# Editing a helical minibinder against Regulator of ribonuclease activity A

The site on Regulator of ribonuclease activity A poses a problem of mixed chemistry. Its strands and loops place nonpolar residues, including several prolines, beside acidic side chains and backbone groups. A binder has to cover the greasy patches without stranding polar groups away from water.

Target sequence: MEYNTSELCDMYLDVVDVVEPMFSNYGGCSSFGGSISTIKCFEDNGLITDVLQEDGQGKVLLVDGGGSLRRALIDGTIAELAVSNNWEGIIVYGSVRDVDALEELDIGIQALASIPVGADGNSVGEVDIPVNFGGVTFLPGDHIYADNTGIILSPEPLDIE

Starting minibinder, 83 residues: EEPERRRRIRRLFREAFRAYLEFDGSGFEELYELFLEAYREVREFEDDQIRRIFLFIIADAIENIENPEARERLIELYDEFLA

Modelled complex:
């Protein structure tokens, strides 16, 4: 399904939170959404890899990387893992790499920037916890909708017809 | 109803967490009332995710809030929740 965040805001303004406009699309799907799983980590993508091994159907992985632009949390291999496990998308408050490869994949990927330096893999951080960035508080199980215009959060699934 | 109560609790979590992150040392009574309201809703609610989220938010606030009196009151609430 192709989401239109502008239309969703028009219909559900009193329900949704709008993420500050700081993200760019790097994935092959410019429109994506689902229930969120959350990670907080800093320049370490081990937990990202661990979580993406799970069945991601209907889910978006939301990564609070602290906004670090110094090391990429998502690379082509990690994104391929997410595709193979049916994740709808990944949103990273941080950086990504291998962007030419990412744009070829059937997955939504939004992040702050790209950098060619990779992250550590020690699985340091936390999963399934509240995170806050872009002026929005995200709880595990919230719903996210994204397109090239922006990202919105809803506590409940929106009726999209 | 349970779905409506879950929605209200999650809204309280958002408000409490946001208020804690924006806390500048003034207005602690208002912040505490948000945590207290959330505690009252969660203490009787049998949902593991809801309980884990509350515990995370209050523990994070206890760890990082710089006001000693505010921290002590939040610790009391935390201890009551675990009892």
């Amino acid at each position: 399904m192709e989401y239109n965040t502008s239309e969703l805001c028009d219909m559900y303004l009193d329900v949704v939170d709008v993420v500050e406009p700081m993200f760019s699309n790097y994935g092959g799907c410019s429109s994506f959404g689902g229930s969120i799983s959350t990670i907080k980590c800093f320049e370490d993508n081990g937990l990202i890899t661990d979580v993406l091994q799970e069945d991601g159907q209907g889910k978006v992985l939301l990564v609070d990387g602290g906004g670090s632009l110094r090391r990429a949390l998502i690379d082509g291999t990690i994104a391929e893992l997410a595709v193979s496990n049916n994740w709808e998308g990944i949103i990273v408050y941080g950086s990504v790499r291998d962007v030419d490869a990412l744009e070829e994949l059937d997955i939504g990927i939004q992040a702050l920037a790209s950098i060619p330096v990779g992250a550590d893999g020690n699985s340091v951080g936390e999963v399934d916890i509240p995170v806050n960035f872009g002026g929005v508080t995200f709880l595990p199980g919230d719903h996210i909708y994204a397109d090239n215009t922006g990202i919105i959060l809803s506590p409940e699934p929106l009726d999209i017809e | 109803e349970e779905p409506e109560r879950r929605r209200r609790i999650r809204r309280l979590f958002r408000e409490a967490f946001r208020a804690y992150l924006e806390f500048d040392g003034s207005g602690f009574e208002e912040l505490y009332e948000l945590f207290l309201e959330a505690y009252r809703e969660v203490r009787e609610f049998e949902d593991d995710q809801i309980r884990r989220i509350f515990l995370f938010i209050i523990a994070d606030a206890i760890e990082n809030i710089e006001n000693p009196e505010a921290r002590e009151r939040l610790i009391e609430l935390y201890d009551e929740f675990l009892a």

All structures and binding outcomes here came from computation, with nothing measured at the bench.

The starting design, which served as the first lead, faced the target with helices 1 and 3. Each mutant was built from the current lead and compared with it.

## p.Arg7Lys

Predicted affinity was essentially unchanged by p.Arg7Lys. In helix 1, Arg7 had formed a salt bridge with target Glu156, whereas lysine only rested against that residue. The ion pair therefore seemed to contribute little, and the lead stayed as it was.

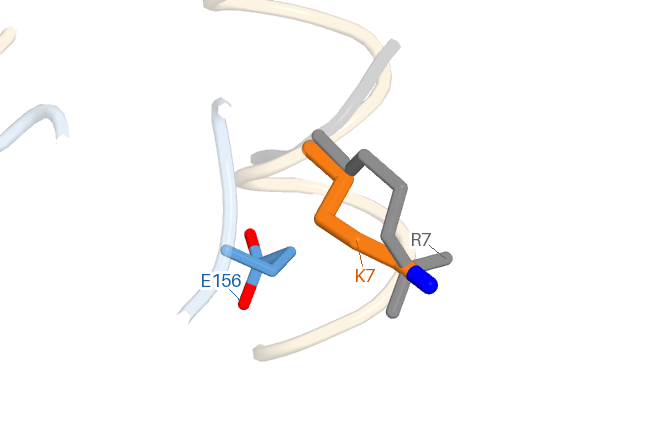
The p.Arg7Lys edit near target Glu156, with the old side chain gray, the new one orange and target residues blue. Only one of the repeated predictions is pictured each time, with dashes for its possible hydrogen bonds; the discussion ignores those that don't recur across predictions.

## p.Arg10Ile

With p.Arg10Ile, the modelled interface deteriorated sharply. Arg10, in helix 1, had lain against target Leu139, hydrogen-bonded to the Pro140 backbone and paired with Asp142. The mutant had no reliable pose, plausibly because isoleucine offers neither the charge nor the hydrogen-bond donors those partners accept.

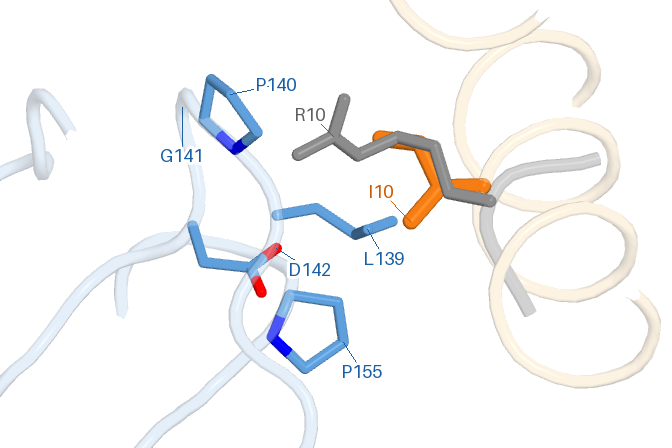
The p.Arg10Ile edit among target Leu139, Pro140, Gly141, Asp142 and Pro155.

## p.Glu76Arg

The charge reversal p.Glu76Arg left predicted affinity about level. Neither side chain at this helix 4 position made lasting contact with the target, so extra positive charge away from the site appeared to offer nothing. The edit was not kept.

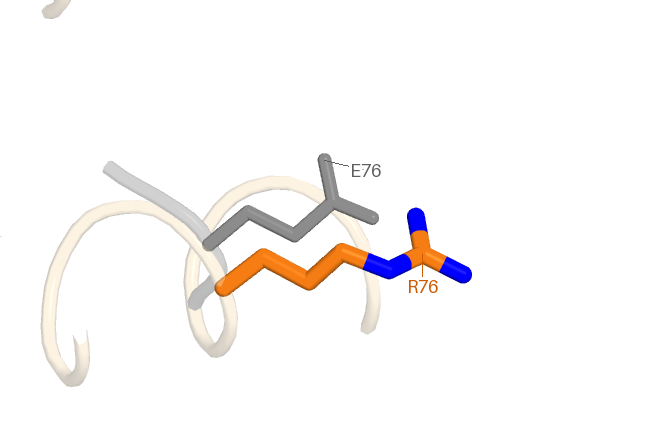
The p.Glu76Arg edit, with no target residue near enough to draw.

## p.Arg6Asn + p.Arg7Ala + p.Phe13Leu

The modelled interface improved with p.Arg6Asn + p.Arg7Ala + p.Phe13Leu, all in helix 1. Ala7 gave up the salt bridge and settled against target Pro155 and Glu156. Asn6 brushed Pro155, where Arg6 had held no steady contact, and Leu13 grazed target Leu139 just as Phe13 had.

Nearby, binder Arg10 gained packing on target Gly141 and Pro155, and binder Arg11 also reached Pro155. Smaller side chains may have let the helix sit closer to this loop, although no single edit could be credited. This mutant became the current lead.

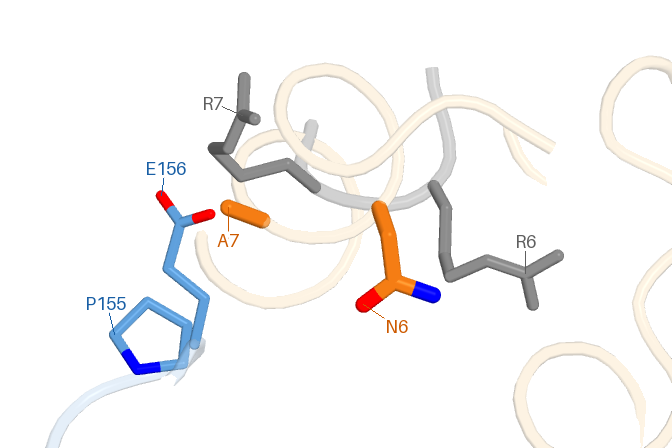
The p.Arg7Ala and p.Arg6Asn edits beside target Pro155 and Glu156.

## p.Ala7Glu + p.Arg10Phe + p.Leu13Ile

Predicted affinity was far lower for p.Ala7Glu + p.Arg10Phe + p.Leu13Ile, which could not be placed confidently on the target. Phenylalanine could not reproduce the polar bonds of Arg10, and Glu7 may have been repelled by target Glu156. Position 13 had only skimmed target Leu139. The three effects could not be separated.

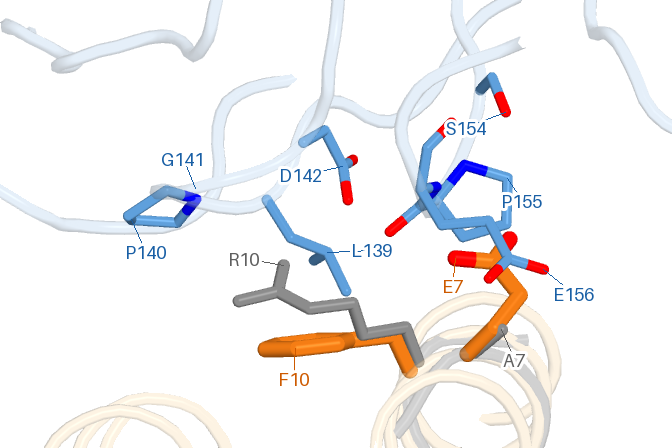
The p.Arg10Phe and p.Ala7Glu edits, overlaid on the earlier design's pose, near target Leu139, Asp142, Pro155 and Glu156.

## p.Ile57Arg

In helix 3, p.Ile57Arg caused a large drop in predicted affinity. Ile57 had packed against target Pro130, and the mutant yielded no dependable binding mode. A proline ring offers nothing to balance a charge, so arginine was probably a poor substitute for a compact hydrocarbon.

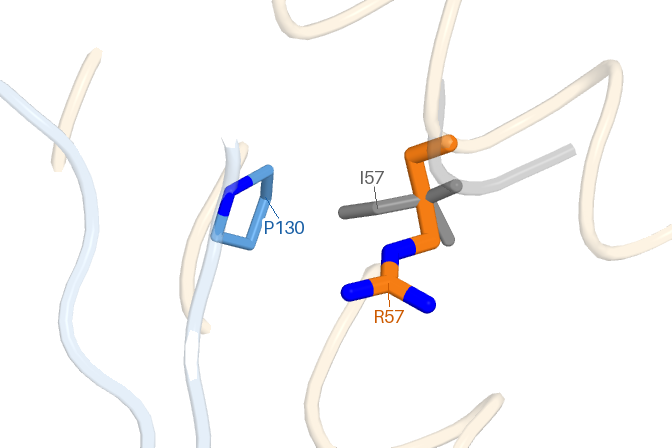
The p.Ile57Arg edit next to target Pro130.

## p.Leu21Ile + p.Ile53Val + p.Ile57Lys

The combination p.Leu21Ile + p.Ile53Val + p.Ile57Lys made the modelled interface deteriorate severely, leaving the pose uncertain. In the lead, Leu21 of helix 1 met target Asn132, Ile53 of helix 3 covered Leu139 and Pro140, and Ile57 met Pro130. Lysine repeated the introduction of charge at position 57, but altered branching at 21 or a shorter side chain at 53 may also have contributed.

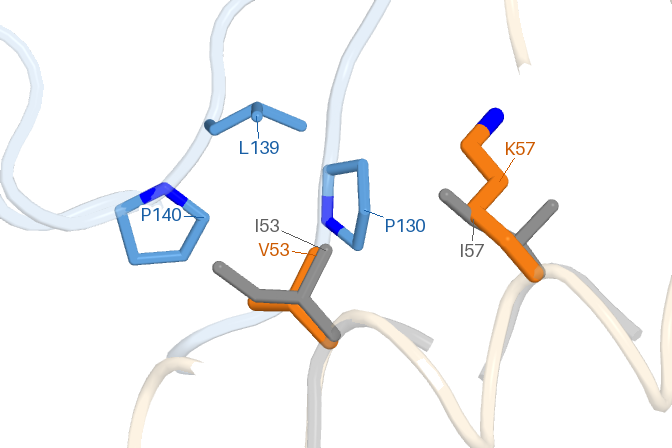
The p.Ile53Val and p.Ile57Lys edits by target Pro130, Leu139 and Pro140.

## p.Phe56Tyr

Little changed in predicted affinity with p.Phe56Tyr. Either ring at this helix 3 position lay against target Ile129 and Pro130, and binder Phe17 picked up a contact with target Asn132. The hydroxyl seemed tolerated without being useful, and the lead kept phenylalanine.

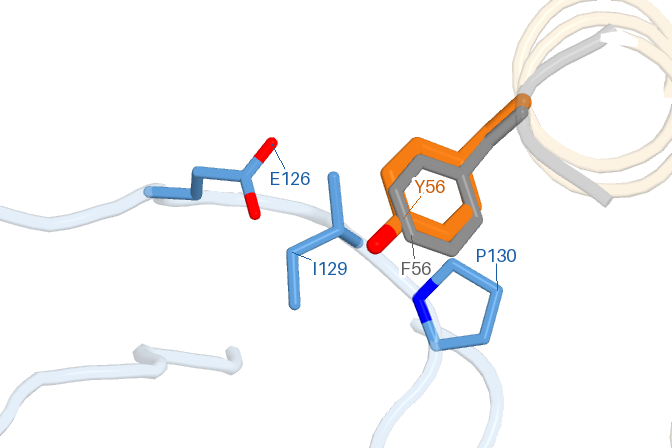
The p.Phe56Tyr edit beside target Glu126, Ile129 and Pro130.

## p.Pro3Ala + p.Gln49Arg + p.Ile53Gln

For p.Pro3Ala + p.Gln49Arg + p.Ile53Gln, predicted affinity was much lower, and no trustworthy pose emerged. Pro3, in helix 1, had only brushed target Glu156, while Gln49 and Ile53 in helix 3 had both rested on target Pro140. Added charge and polarity over that nonpolar patch offered a possible explanation, though no edit was isolated.

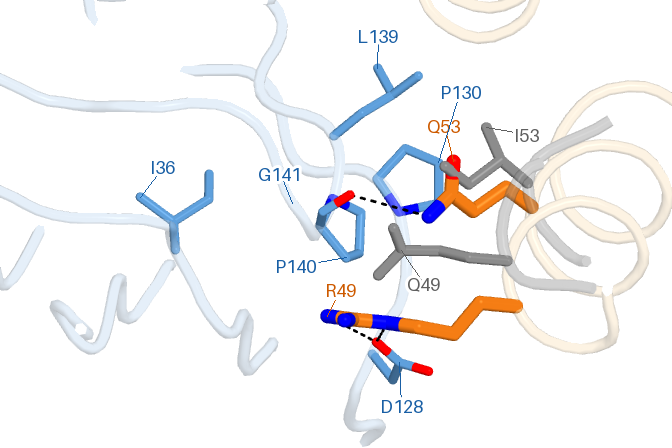
The p.Ile53Gln and p.Gln49Arg edits near target Asp128, Pro130, Leu139 and Pro140.

## p.Arg10Gln

The modelled interface deteriorated greatly with p.Arg10Gln. Glutamine made only glancing contact with target Leu139, Asp142 and Pro155, losing the salt bridge and backbone hydrogen bond. Binder Ala7 and Arg11 also left target Pro155, and binder Arg14 lost a salt bridge to target Asp17. Polarity alone seemed insufficient: the reach and charge of arginine probably held this stretch of helix in place.

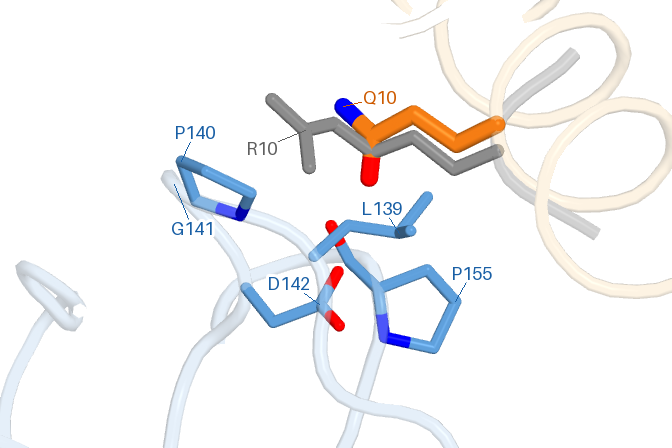
The p.Arg10Gln edit among target Leu139, Pro140, Gly141, Asp142 and Pro155.

## p.Arg11Asn

Predicted affinity was higher with p.Arg11Asn. Both the old and new side chains at this helix 1 position packed against target Pro155, so the contacts did not explain the gain. The mutant became the current lead, carrying forward Asn6, Ala7 and Leu13 as well.

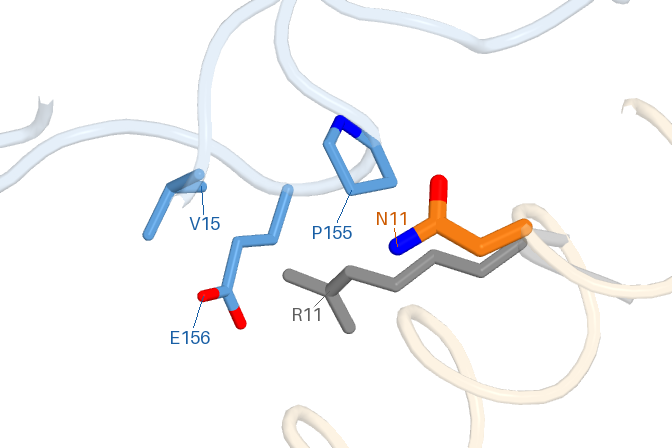
The p.Arg11Asn edit near target Val15, Pro155 and Glu156.

## p.Ile53Trp

The edit p.Ile53Trp lowered predicted affinity substantially. Tryptophan stayed on target Pro140 but exchanged Leu139 for Pro130 and a hydrogen bond to the Asp128 backbone. Binder Phe17 gained contacts with target Val131 and Asn132, and binder Gln49 bonded to Asp128.

Meanwhile, binder Ala7 lost target Pro155 and Glu156, and Arg10 lost Gly141. The bulky ring may have shifted the binder, creating new contacts at the expense of more valuable ones.

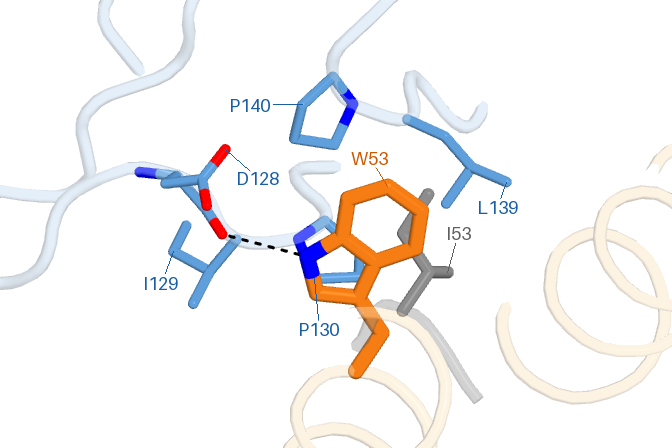
The p.Ile53Trp edit amid target Asp128, Ile129, Pro130, Leu139 and Pro140.

## p.Arg10Leu + p.Phe17Leu + p.Leu21Phe

A steep deterioration of the modelled interface followed p.Arg10Leu + p.Phe17Leu + p.Leu21Phe, with no convincing pose. These helix 1 edits removed the polar bonds of Arg10, took away the ring lying on target Pro130 and Thr137, and enlarged the side chain facing Asn132. Losing Arg10 could have been enough, so the other two edits could not be judged.

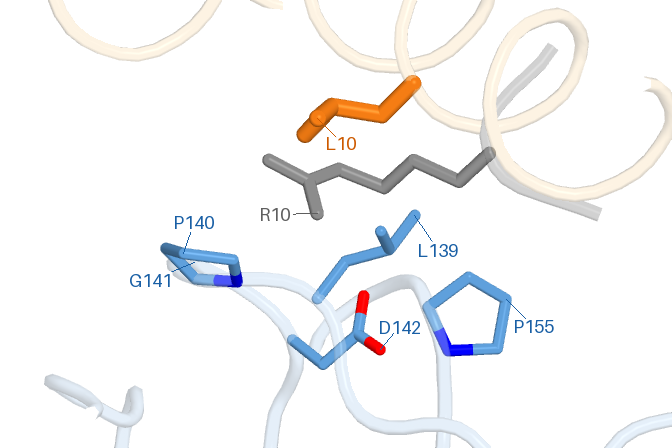
The p.Arg10Leu edit by target Leu139, Pro140, Gly141, Asp142 and Pro155.

## p.Arg14His + p.Phe17Ala + p.Gln49Val

With p.Arg14His + p.Phe17Ala + p.Gln49Val, predicted affinity was considerably lower. Arg14, in helix 1, had formed salt bridges to target Asp17 and Asp142 and a hydrogen bond to the Thr137 backbone. Histidine, shorter and usually neutral, hydrogen-bonded only to Asp142 while packing on Leu139 and Pro155.

Binder Ala17 lost target Pro130 and scarcely reached Thr137, and Val49 just grazed Pro140. Binder Ala7 and Arg10 also lost some packing. Both charge pairing and surface coverage suffered, so the loss could not be assigned to one edit.

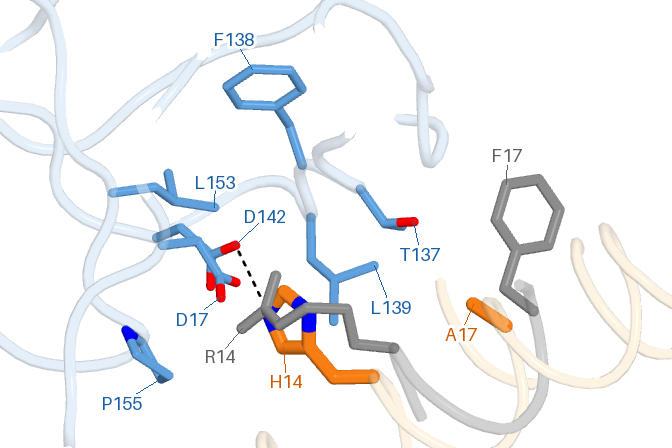
The p.Arg14His and p.Phe17Ala edits near target Asp17, Thr137, Leu139 and Asp142.

## p.Ile53Asp

The modelled interface deteriorated markedly with p.Ile53Asp. Aspartate touched target Pro130 but abandoned Leu139 and Pro140, and binder Arg10 lost Pro155. A new salt bridge between binder Arg18 and target Asp17 did not compensate. Together with tryptophan, this suggested that position 53 needed both nonpolar character and a suitable size.

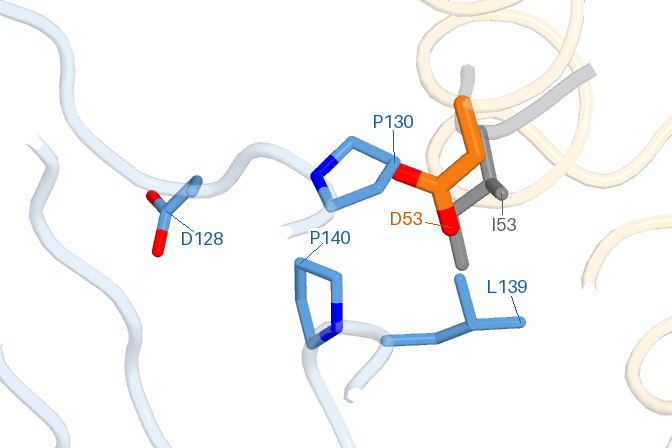
The p.Ile53Asp edit among target Asp128, Pro130, Leu139 and Pro140.

## p.Arg18Tyr

For p.Arg18Tyr, predicted affinity held about steady. Arg18, in helix 1, had hydrogen-bonded to the backbone of target Gly135, whereas tyrosine lightly touched Asn132 and Thr137. Binder Asn6 gained a hydrogen bond and packing with target Glu156 as Ala7 lost that contact. The changes may have offset each other or simply mattered little, and the edit was not kept.

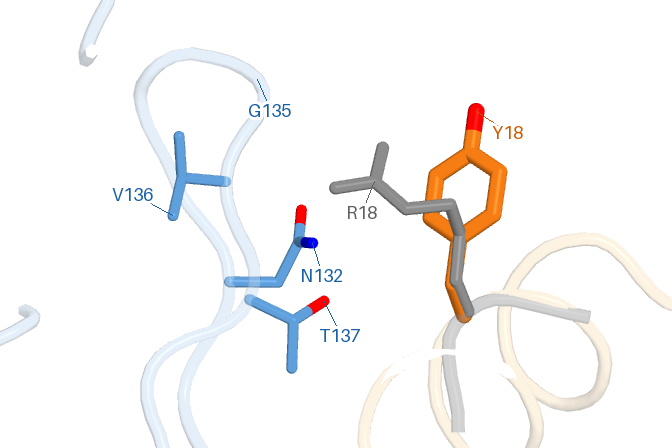
The p.Arg18Tyr edit beside target Asn132, Gly135, Val136 and Thr137.

## p.Pro3Ala

On its own, p.Pro3Ala left the modelled interface much the same. Alanine, like proline, only skimmed target Glu156, and the lead was retained. This suggested that the earlier loss in the mutant containing this edit arose from positions 49, 53 or both.

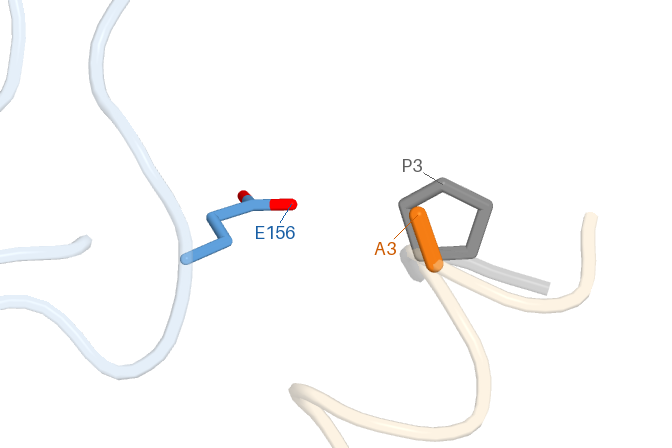
The p.Pro3Ala edit near target Glu156.

## What the predictions favored

The best design carried p.Arg6Asn + p.Arg7Ala + p.Arg11Asn + p.Phe13Leu. Its predicted affinity was far higher than that of the starting design, and its interface was modelled with confidence.

Final sequence: EEPERNARIRNLLREAFRAYLEFDGSGFEELYELFLEAYREVREFEDDQIRRIFLFIIADAIENIENPEARERLIELYDEFLA

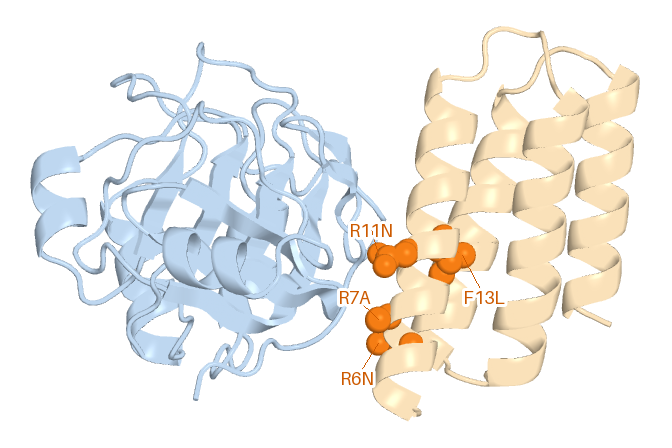
The final complex, with the target pale blue, the binder pale orange and side chains that differ from the start as orange spheres.

The predictions favored arginine at binder position 10, reaching target Asp142 and the Pro140 backbone. Every mutant that replaced it fared far worse. Arg14 extended this polar network to target Asp17 and Thr137, although it was changed only alongside other residues.

Over target Ile129, Pro130, Leu139 and Pro140, the models preferred nonpolar coverage: isoleucine at binder positions 53 and 57, with either phenylalanine or tyrosine at 56. Binder Phe17, Leu21 and Gln49 completed the surface, but their individual importance remained untested. Near target Pro155, the favored design had small, neutral side chains, with Asn11 supported by itself and Asn6 and Ala7 only as part of a group that included Leu13.

The changes to avoid were replacing Arg10, putting charge at positions 53 or 57, and crowding position 53 with a large ring. Despite the acidic surface, the predictions favored positive charge where it met specific partners rather than throughout the binder.